# Minibinder substitutions against a Clostridium response regulator

The target is a LytR/AlgR family response regulator from Clostridium, possibly a single domain of it.

Target sequence: MKILIEESPDNDDAELIIKCKSVNDEIQRIIDFIKLSDEKIIGFLNGDSYVVDPIKILYFESVDKKTFMYTEDKVYEISLRLYELEKKMSKYDFFRSSKSTIINISRIKKLSHKFNGKLEATLDNNEKILISRQYVSVIKEILGF

Starting binder: QTARERLRLLLRQVRRFIRRLLEEGKGSDKQLRKLLRLASSIQDALDDDEEGNVSEEEYQEFIEEFDAVVEEIQQ

Folding the sequences together gives this model.
């Protein structure tokens, strides 16, 4: 396998181009590794580390200077701050809903108007998260309202 | 004392209770999730740009939620 690397100040993002006759198991494993490395979030629970698939994440919250990651049935502590998560997860539909919360838009089943110009997101597990007033215009733009 | 000032005091109480639970290893994952969500919701209410956004009704809903979880854990 030949590897060609082209560095330039004009390259804002890295590109991986695989030229092959067909995608075999070896090539597929390389693709899967790149996806896992770019997408993995490490959650800490009870002294153990877990690799969590972003599709399973409902939301992140900052509480008392710690960051928590919520799946349907577990809460993990993570080492990333919300602003780092926004950048790392930019390929996914995660949205900053307040100073303290990032929600997974793909897990929203319903948006409702609430008092004081806020929105309420009902997630597909029926949890409800308020979207702070200053972020309401942003989610409306994202969703095309 | 305003609803906003009472809400700040409540947030301190919620955070202190969460720290105690984590130190003592008490509370279920579901109960901890409720408390973390409550603390985040209170903080967001306090961070709202509009002066006077915290209503007495909103404060009472937060404190009722806190009291319910505390009672559940202490049983």

All structures and outcomes here come from computational prediction, and none was measured in an experiment.

## Binder helix 2 and its neighboring loops

The first variant made R33->A/S40->N/E50->D, at two helix 2 positions and one loop position. The starting binder had no reliable placement on the target, so their contacts were unknown. The variant scored below the start and was also unplaced, leaving no structural explanation.

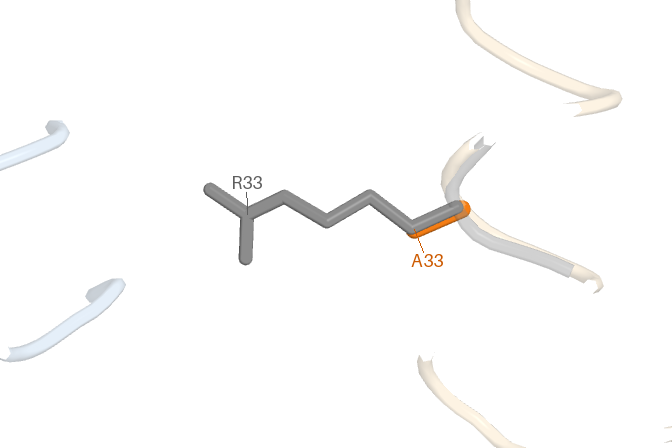
R33->A, with the old binder superposed on the new pose; close-ups show old side chains gray, new ones orange and target residues blue, though none is near enough here. Here and below, any dashes link polar atoms that lie close in one sampled model; some don't hold up in repeat predictions, and the text doesn't count them.

R37->K/S40->T made conservative changes in helix 2, again without known contacts. The result was a predicted loss, and the binding mode stayed unresolved.

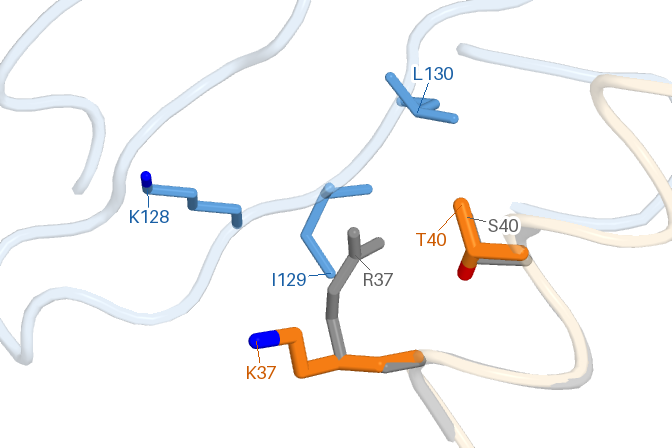
R37->K/S40->T near target K128, I129 and L130, with the old binder superposed on the new pose.

D29->P/R33->P put prolines in helix 2 and the preceding loop, still with no partners to assign. By the model, this variant was less likely to bind. It too lacked a dependable pose; proline cannot donate a backbone hydrogen bond and may have disturbed the helix.

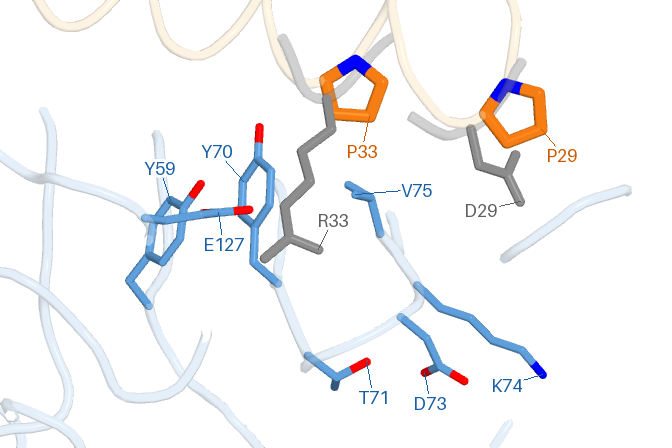
D29->P/R33->P near target Y70, T71, K74 and E127.

## Helix 1 and the face of helix 2

R15->H/G25->K changed helix 1 and the following loop of the unplaced starting binder. It scored far above the start and became the incumbent, the design carried forward. A defined complex emerged, with H15 against the target's D64 and K25 making no consistent contact. Histidine may have fitted better, or replacing glycine may have steadied the loop; their effects could not be separated.

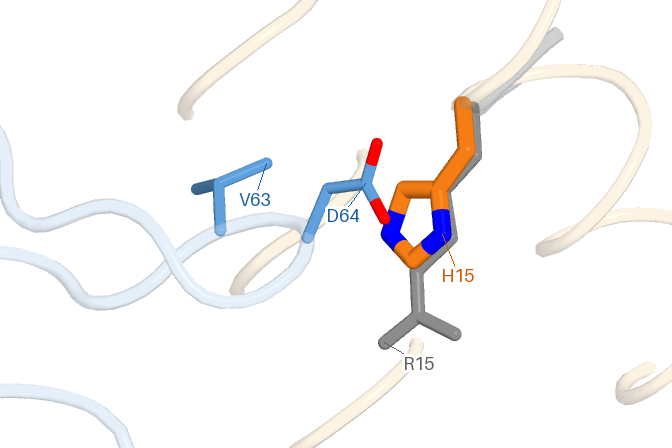
R15->H beside target V63 and D64.

L36->Y/S40->K altered the middle of helix 2. L36 had nestled against the target's V63, F68 and Y70, while S40 hydrogen-bonded to its E61 and T101. A large predicted loss followed, and the defined pose disappeared. Either larger side chain could have crowded this close-fitting face.

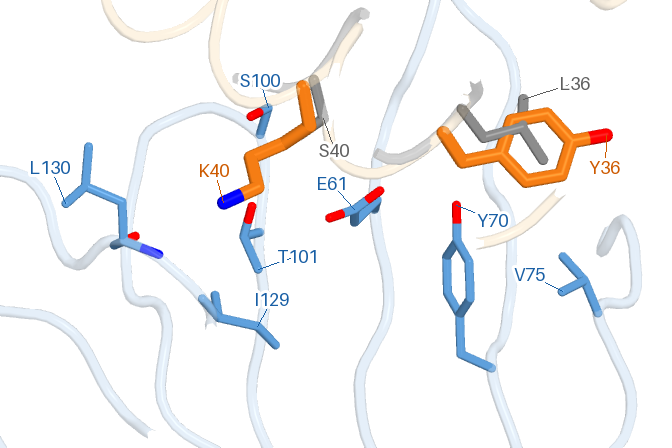
L36->Y/S40->K near target E61, Y70, V75 and T101.

H15->A/D44->A trimmed the histidine touching target D64 and a helix 2 aspartate hydrogen-bonded to target S98 and S100. The variant scored far below the incumbent. It had no trustworthy placement, perhaps because alanine was too short to maintain one or both contacts.

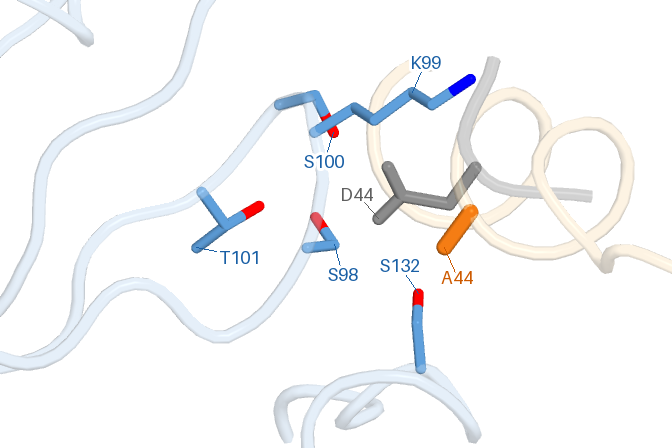
D44->A near target S98, K99 and S100.

Next came R33->M/S40->G/D44->E. R33 had lain against the target's Y70 and V75, hydrogen-bonded to its T71 backbone and formed a salt bridge with its E127; S40 and D44 supplied the hydrogen bonds already described. The model rated this variant much less likely to bind and could not place it. Methionine lacks arginine's charge and glycine tends to destabilize helices, so several causes were plausible.

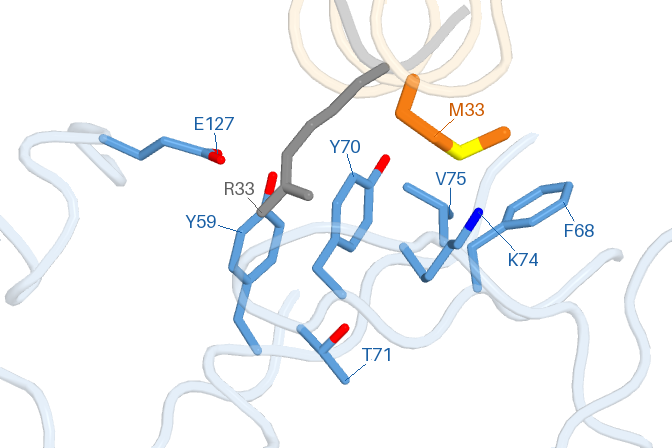
R33->M near target Y70, T71, V75 and E127.

H15->R/L36->F/E58->M restored the original arginine opposite target D64, enlarged the leucine against target V63, F68 and Y70, and replaced a noncontacting helix 3 residue. The predicted loss was large, with no clear pose remaining. Arginine's return might have undone the earlier gain, or phenylalanine might have been too bulky.

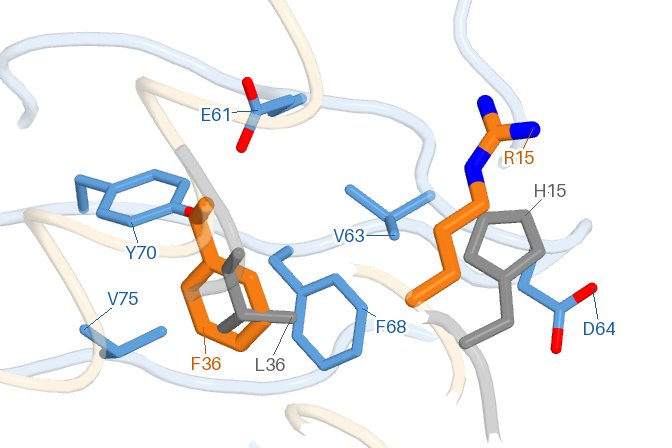
H15->R/L36->F near target V63, D64, F68 and Y70.

In R19->M/D47->V/E58->P, helix 1's R19 had formed a salt bridge with target D64, D47 had rested on target K99, and E58 had no regular partner. This scored far below the incumbent and could not be positioned reliably. Losing the charge pair or putting proline in helix 3 could have been responsible.

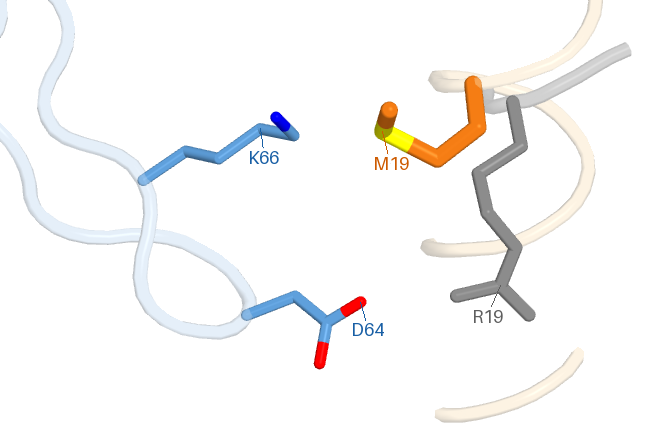
R19->M near target D64 and K66.

R37->L/D48->E/N53->D involved two charged contacts. R37 had leaned on target Y59, paired with target E61 and hydrogen-bonded to the target's K128 backbone. D48 had paired with target K118, while loop residue N53 had no lasting contact. Binding became much less likely, by the model, and the pose was unresolved. Leucine's inability to replace arginine's polar bonds was one plausible cause.

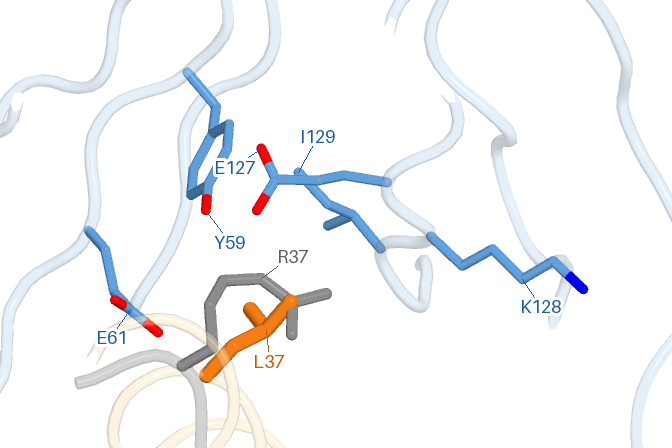
R37->L near target Y59, E61 and K128.

L36->F/D47->N changed the leucine on the target's V63, F68 and Y70 patch and the aspartate beside its K99. It brought a large predicted loss and no settled placement. Every aromatic tried at binder position 36 had now accompanied a loss, suggesting limited room, although none was tested alone.

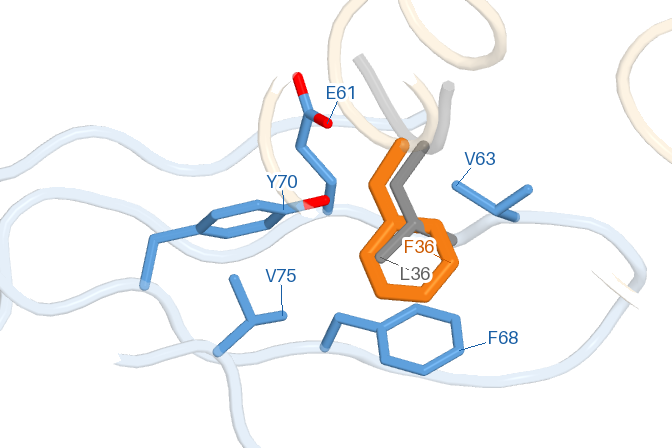
L36->F near target V63, F68 and Y70.

I18->V/S40->A shortened a helix 1 residue that grazed target V63 and removed the hydroxyl bonded to target E61 and T101. It scored about level with the incumbent, which was retained. V18 made no consistent contact, but A40 still sat against E61. The serine's hydrogen bonds therefore seemed dispensable when a small, helix-friendly residue took its place.

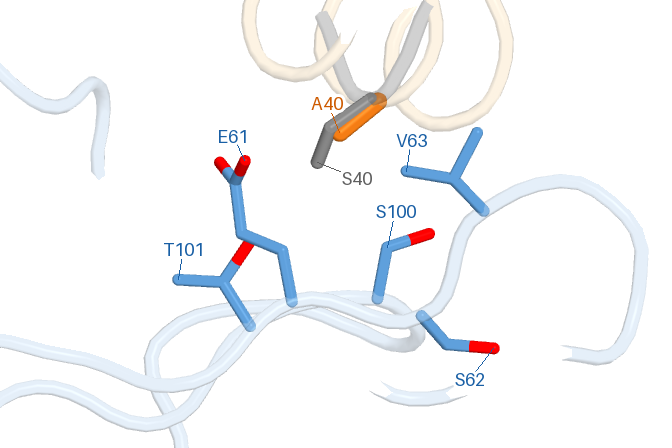
S40->A near target E61 and T101.

## The end of helix 2 and the loop before it

Q43->E/D48->E added a negative charge at a position without a stable contact and lengthened the aspartate paired with target K118. The variant fell far below the incumbent in score and lost its defined pose. The new charge at 43 may have been unwelcome near the target's acidic D64, but the known contacts did not settle the cause.

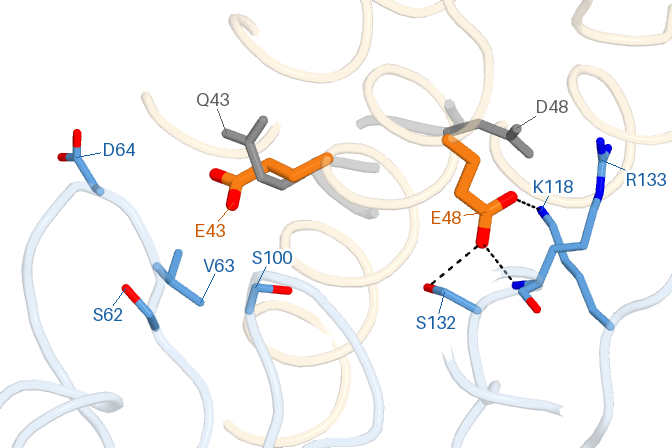
Q43->E/D48->E near target D64, K118, S132 and R133.

D44->T/D47->Y/E50->W replaced acids that had, respectively, hydrogen-bonded to target S98 and S100, rested on target K99 and brushed target R133. There was essentially no predicted change, and the incumbent stayed. T44 only skimmed the target's serines, Y47 made a backbone hydrogen bond with K99, and W50 lay against R133. Binder D48 traded its salt bridge to target K118 for contact with target S132. Gains and losses may have balanced.

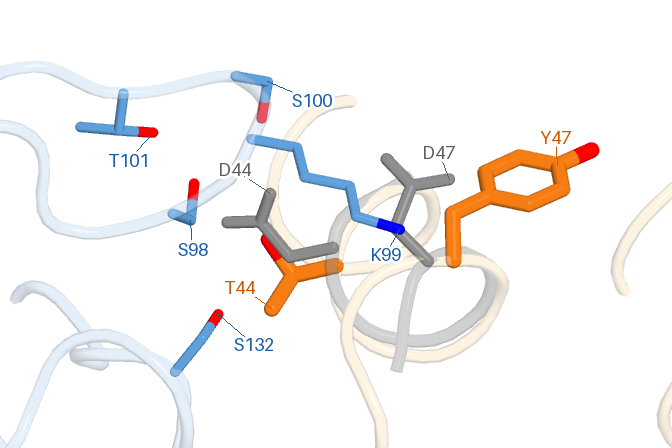
D44->T/D47->Y near target S98, K99, S100 and S132.

S28->D/D44->F changed a noncontacting loop serine and the aspartate bonded to target S98 and S100. This variant scored above the incumbent and replaced it. D28 had no steady partner, whereas F44 spread across the target's S98, K118, L130, I131 and S132. Covering this partly hydrophobic surface with a ring probably outweighed the lost hydrogen bonds, though D28 could also have contributed.

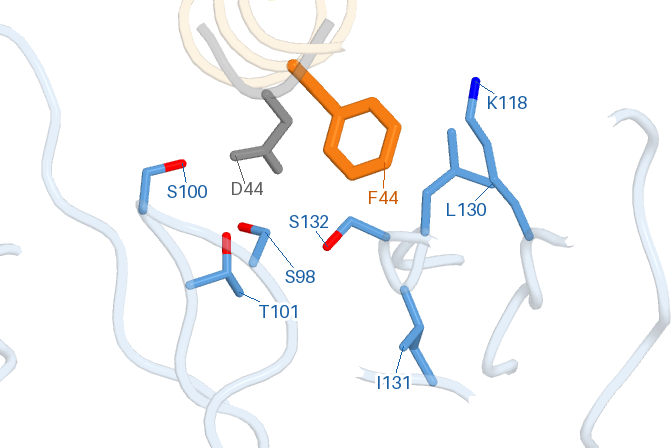
D44->F near target S98, K118, L130, I131 and S132.

E23->A/K26->R/D48->E altered two residues without persistent contacts, plus D48, which now paired with target K118 and R133. A predicted gain made this the new incumbent. E48 lay against K118, kept the R133 salt bridge and added hydrogen bonds to target S132 and, through backbone, R133. A23 stayed clear and R26 grazed target N46, to which binder K25 and G27 formed backbone hydrogen bonds. Binder L36 also reached target V75, while binder D29 lost its salt bridge to target K74.

Glutamate's reach may have helped, but D48->E had appeared in two losing variants. Its value might depend on F44, or the accompanying substitutions might explain the difference.

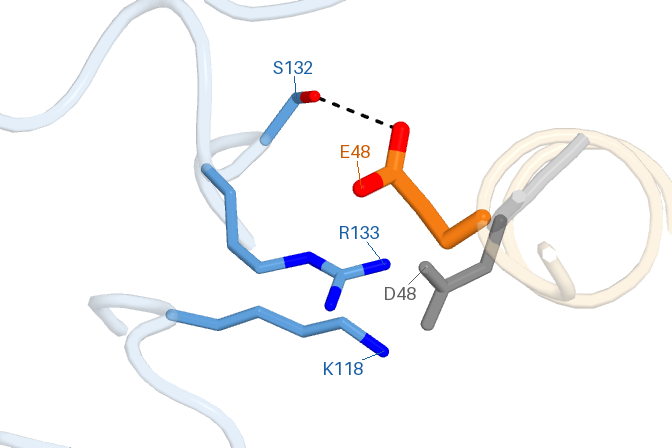
D48->E near target K118, S132 and R133.

R26->G/F44->W removed the side chain brushing target N46 and enlarged the ring on the target's L130 patch. The model judged it much less likely to bind. W44 retained target S98, L130 and S132 but missed K118 and I131. G26 made no steady contact, the loop's bonds to N46 vanished, and binder L36 left target V75. An oversized ring or a looser loop could have been the cause.

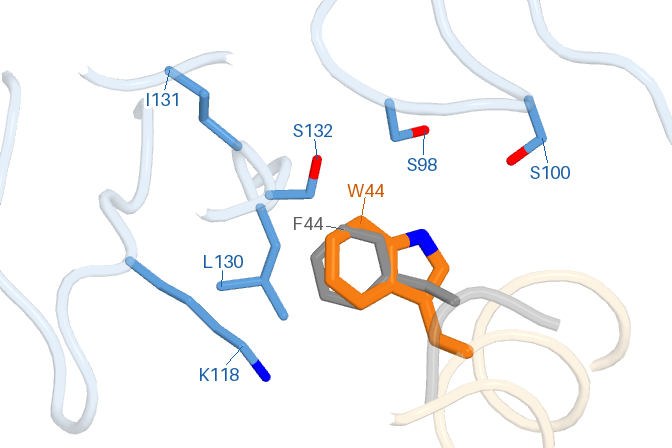
F44->W near target S98, K118, L130 and I131.

R33->K/F44->I/E48->Y changed the arginine at target Y70, T71, V75 and E127, the ring on target L130, and the glutamate at target S132 and R133. It scored far below the incumbent. K33 kept its packing and salt bridge but lost the T71 hydrogen bond, I44 reached only target S98 and L130, and Y48 could not form the R133 salt bridge. The loop also released target N46. A new salt bridge from binder E58 to target K118 apparently could not compensate.

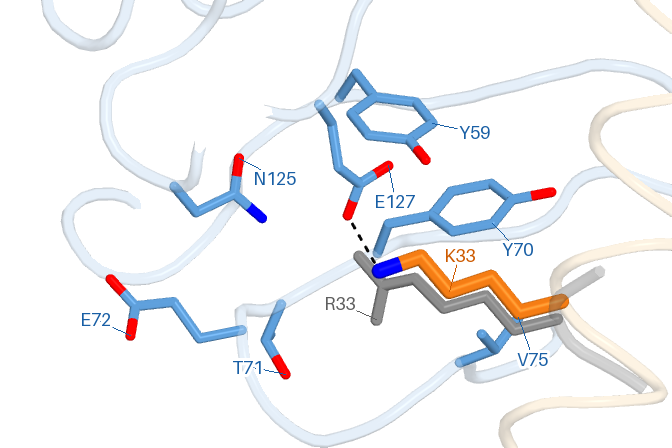
R33->K near target Y70, T71, V75 and E127.

H15->F/D28->Q/F44->Y replaced the histidine on target D64, an aspartate now lightly touching target L45, N46 and K74, and the phenylalanine on target L130. The outcome was a large predicted loss. F15 added target V63 and binder D29 regained target K74, but Q28 had no steady contact and Y44 missed target S98 and I131. The loop's N46 bonds disappeared, as did E48's packing against target S132. Tyrosine's hydroxyl may have shifted the ring, although the other substitutions were also candidates.

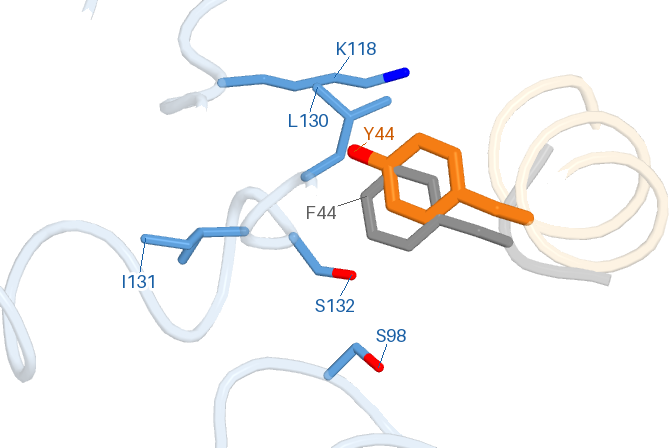
F44->Y near target S98, K118, L130 and I131.

## The whole interface

The best design carried R15->H/E23->A/G25->K/K26->R/S28->D/D44->F/D48->E. It scored far above the start, with a confidently predicted interface.

Final binder: QTARERLRLLLRQVHRFIRRLLAEKRGDDKQLRKLLRLASSIQFALDEDEEGNVSEEEYQEFIEEFDAVVEEIQQ

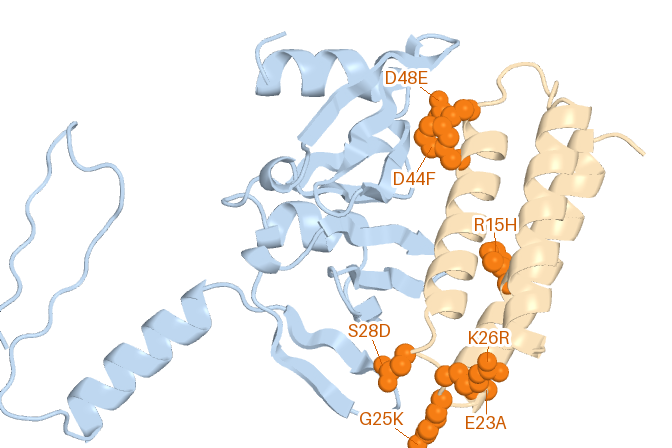
The final complex, with the target pale blue, the binder pale orange and side chains changed from the start as orange spheres.

The predictions favor a binder anchored by helix 2, though no substitution was tested alone. They favor arginines at 33 and 37 for the target's E127 and E61, leucine at 36 against its V63, F68 and Y70, and serine or alanine at 40. Farther along, they favor phenylalanine at 44 over target L130 and I131, with glutamate at 48 reaching target S132 and R133. Binder H15 and R19 support this by meeting target D64, as does a loop whose backbone bonds to target N46.

The same predictions argue against aromatics at 36, lysine or glycine at 40, a negative charge at 43, prolines within helices and removing the interface arginines. At 44, bulk alone did not appear sufficient: variants with tryptophan, tyrosine or isoleucine all covered less of the patch and scored far below the design with phenylalanine.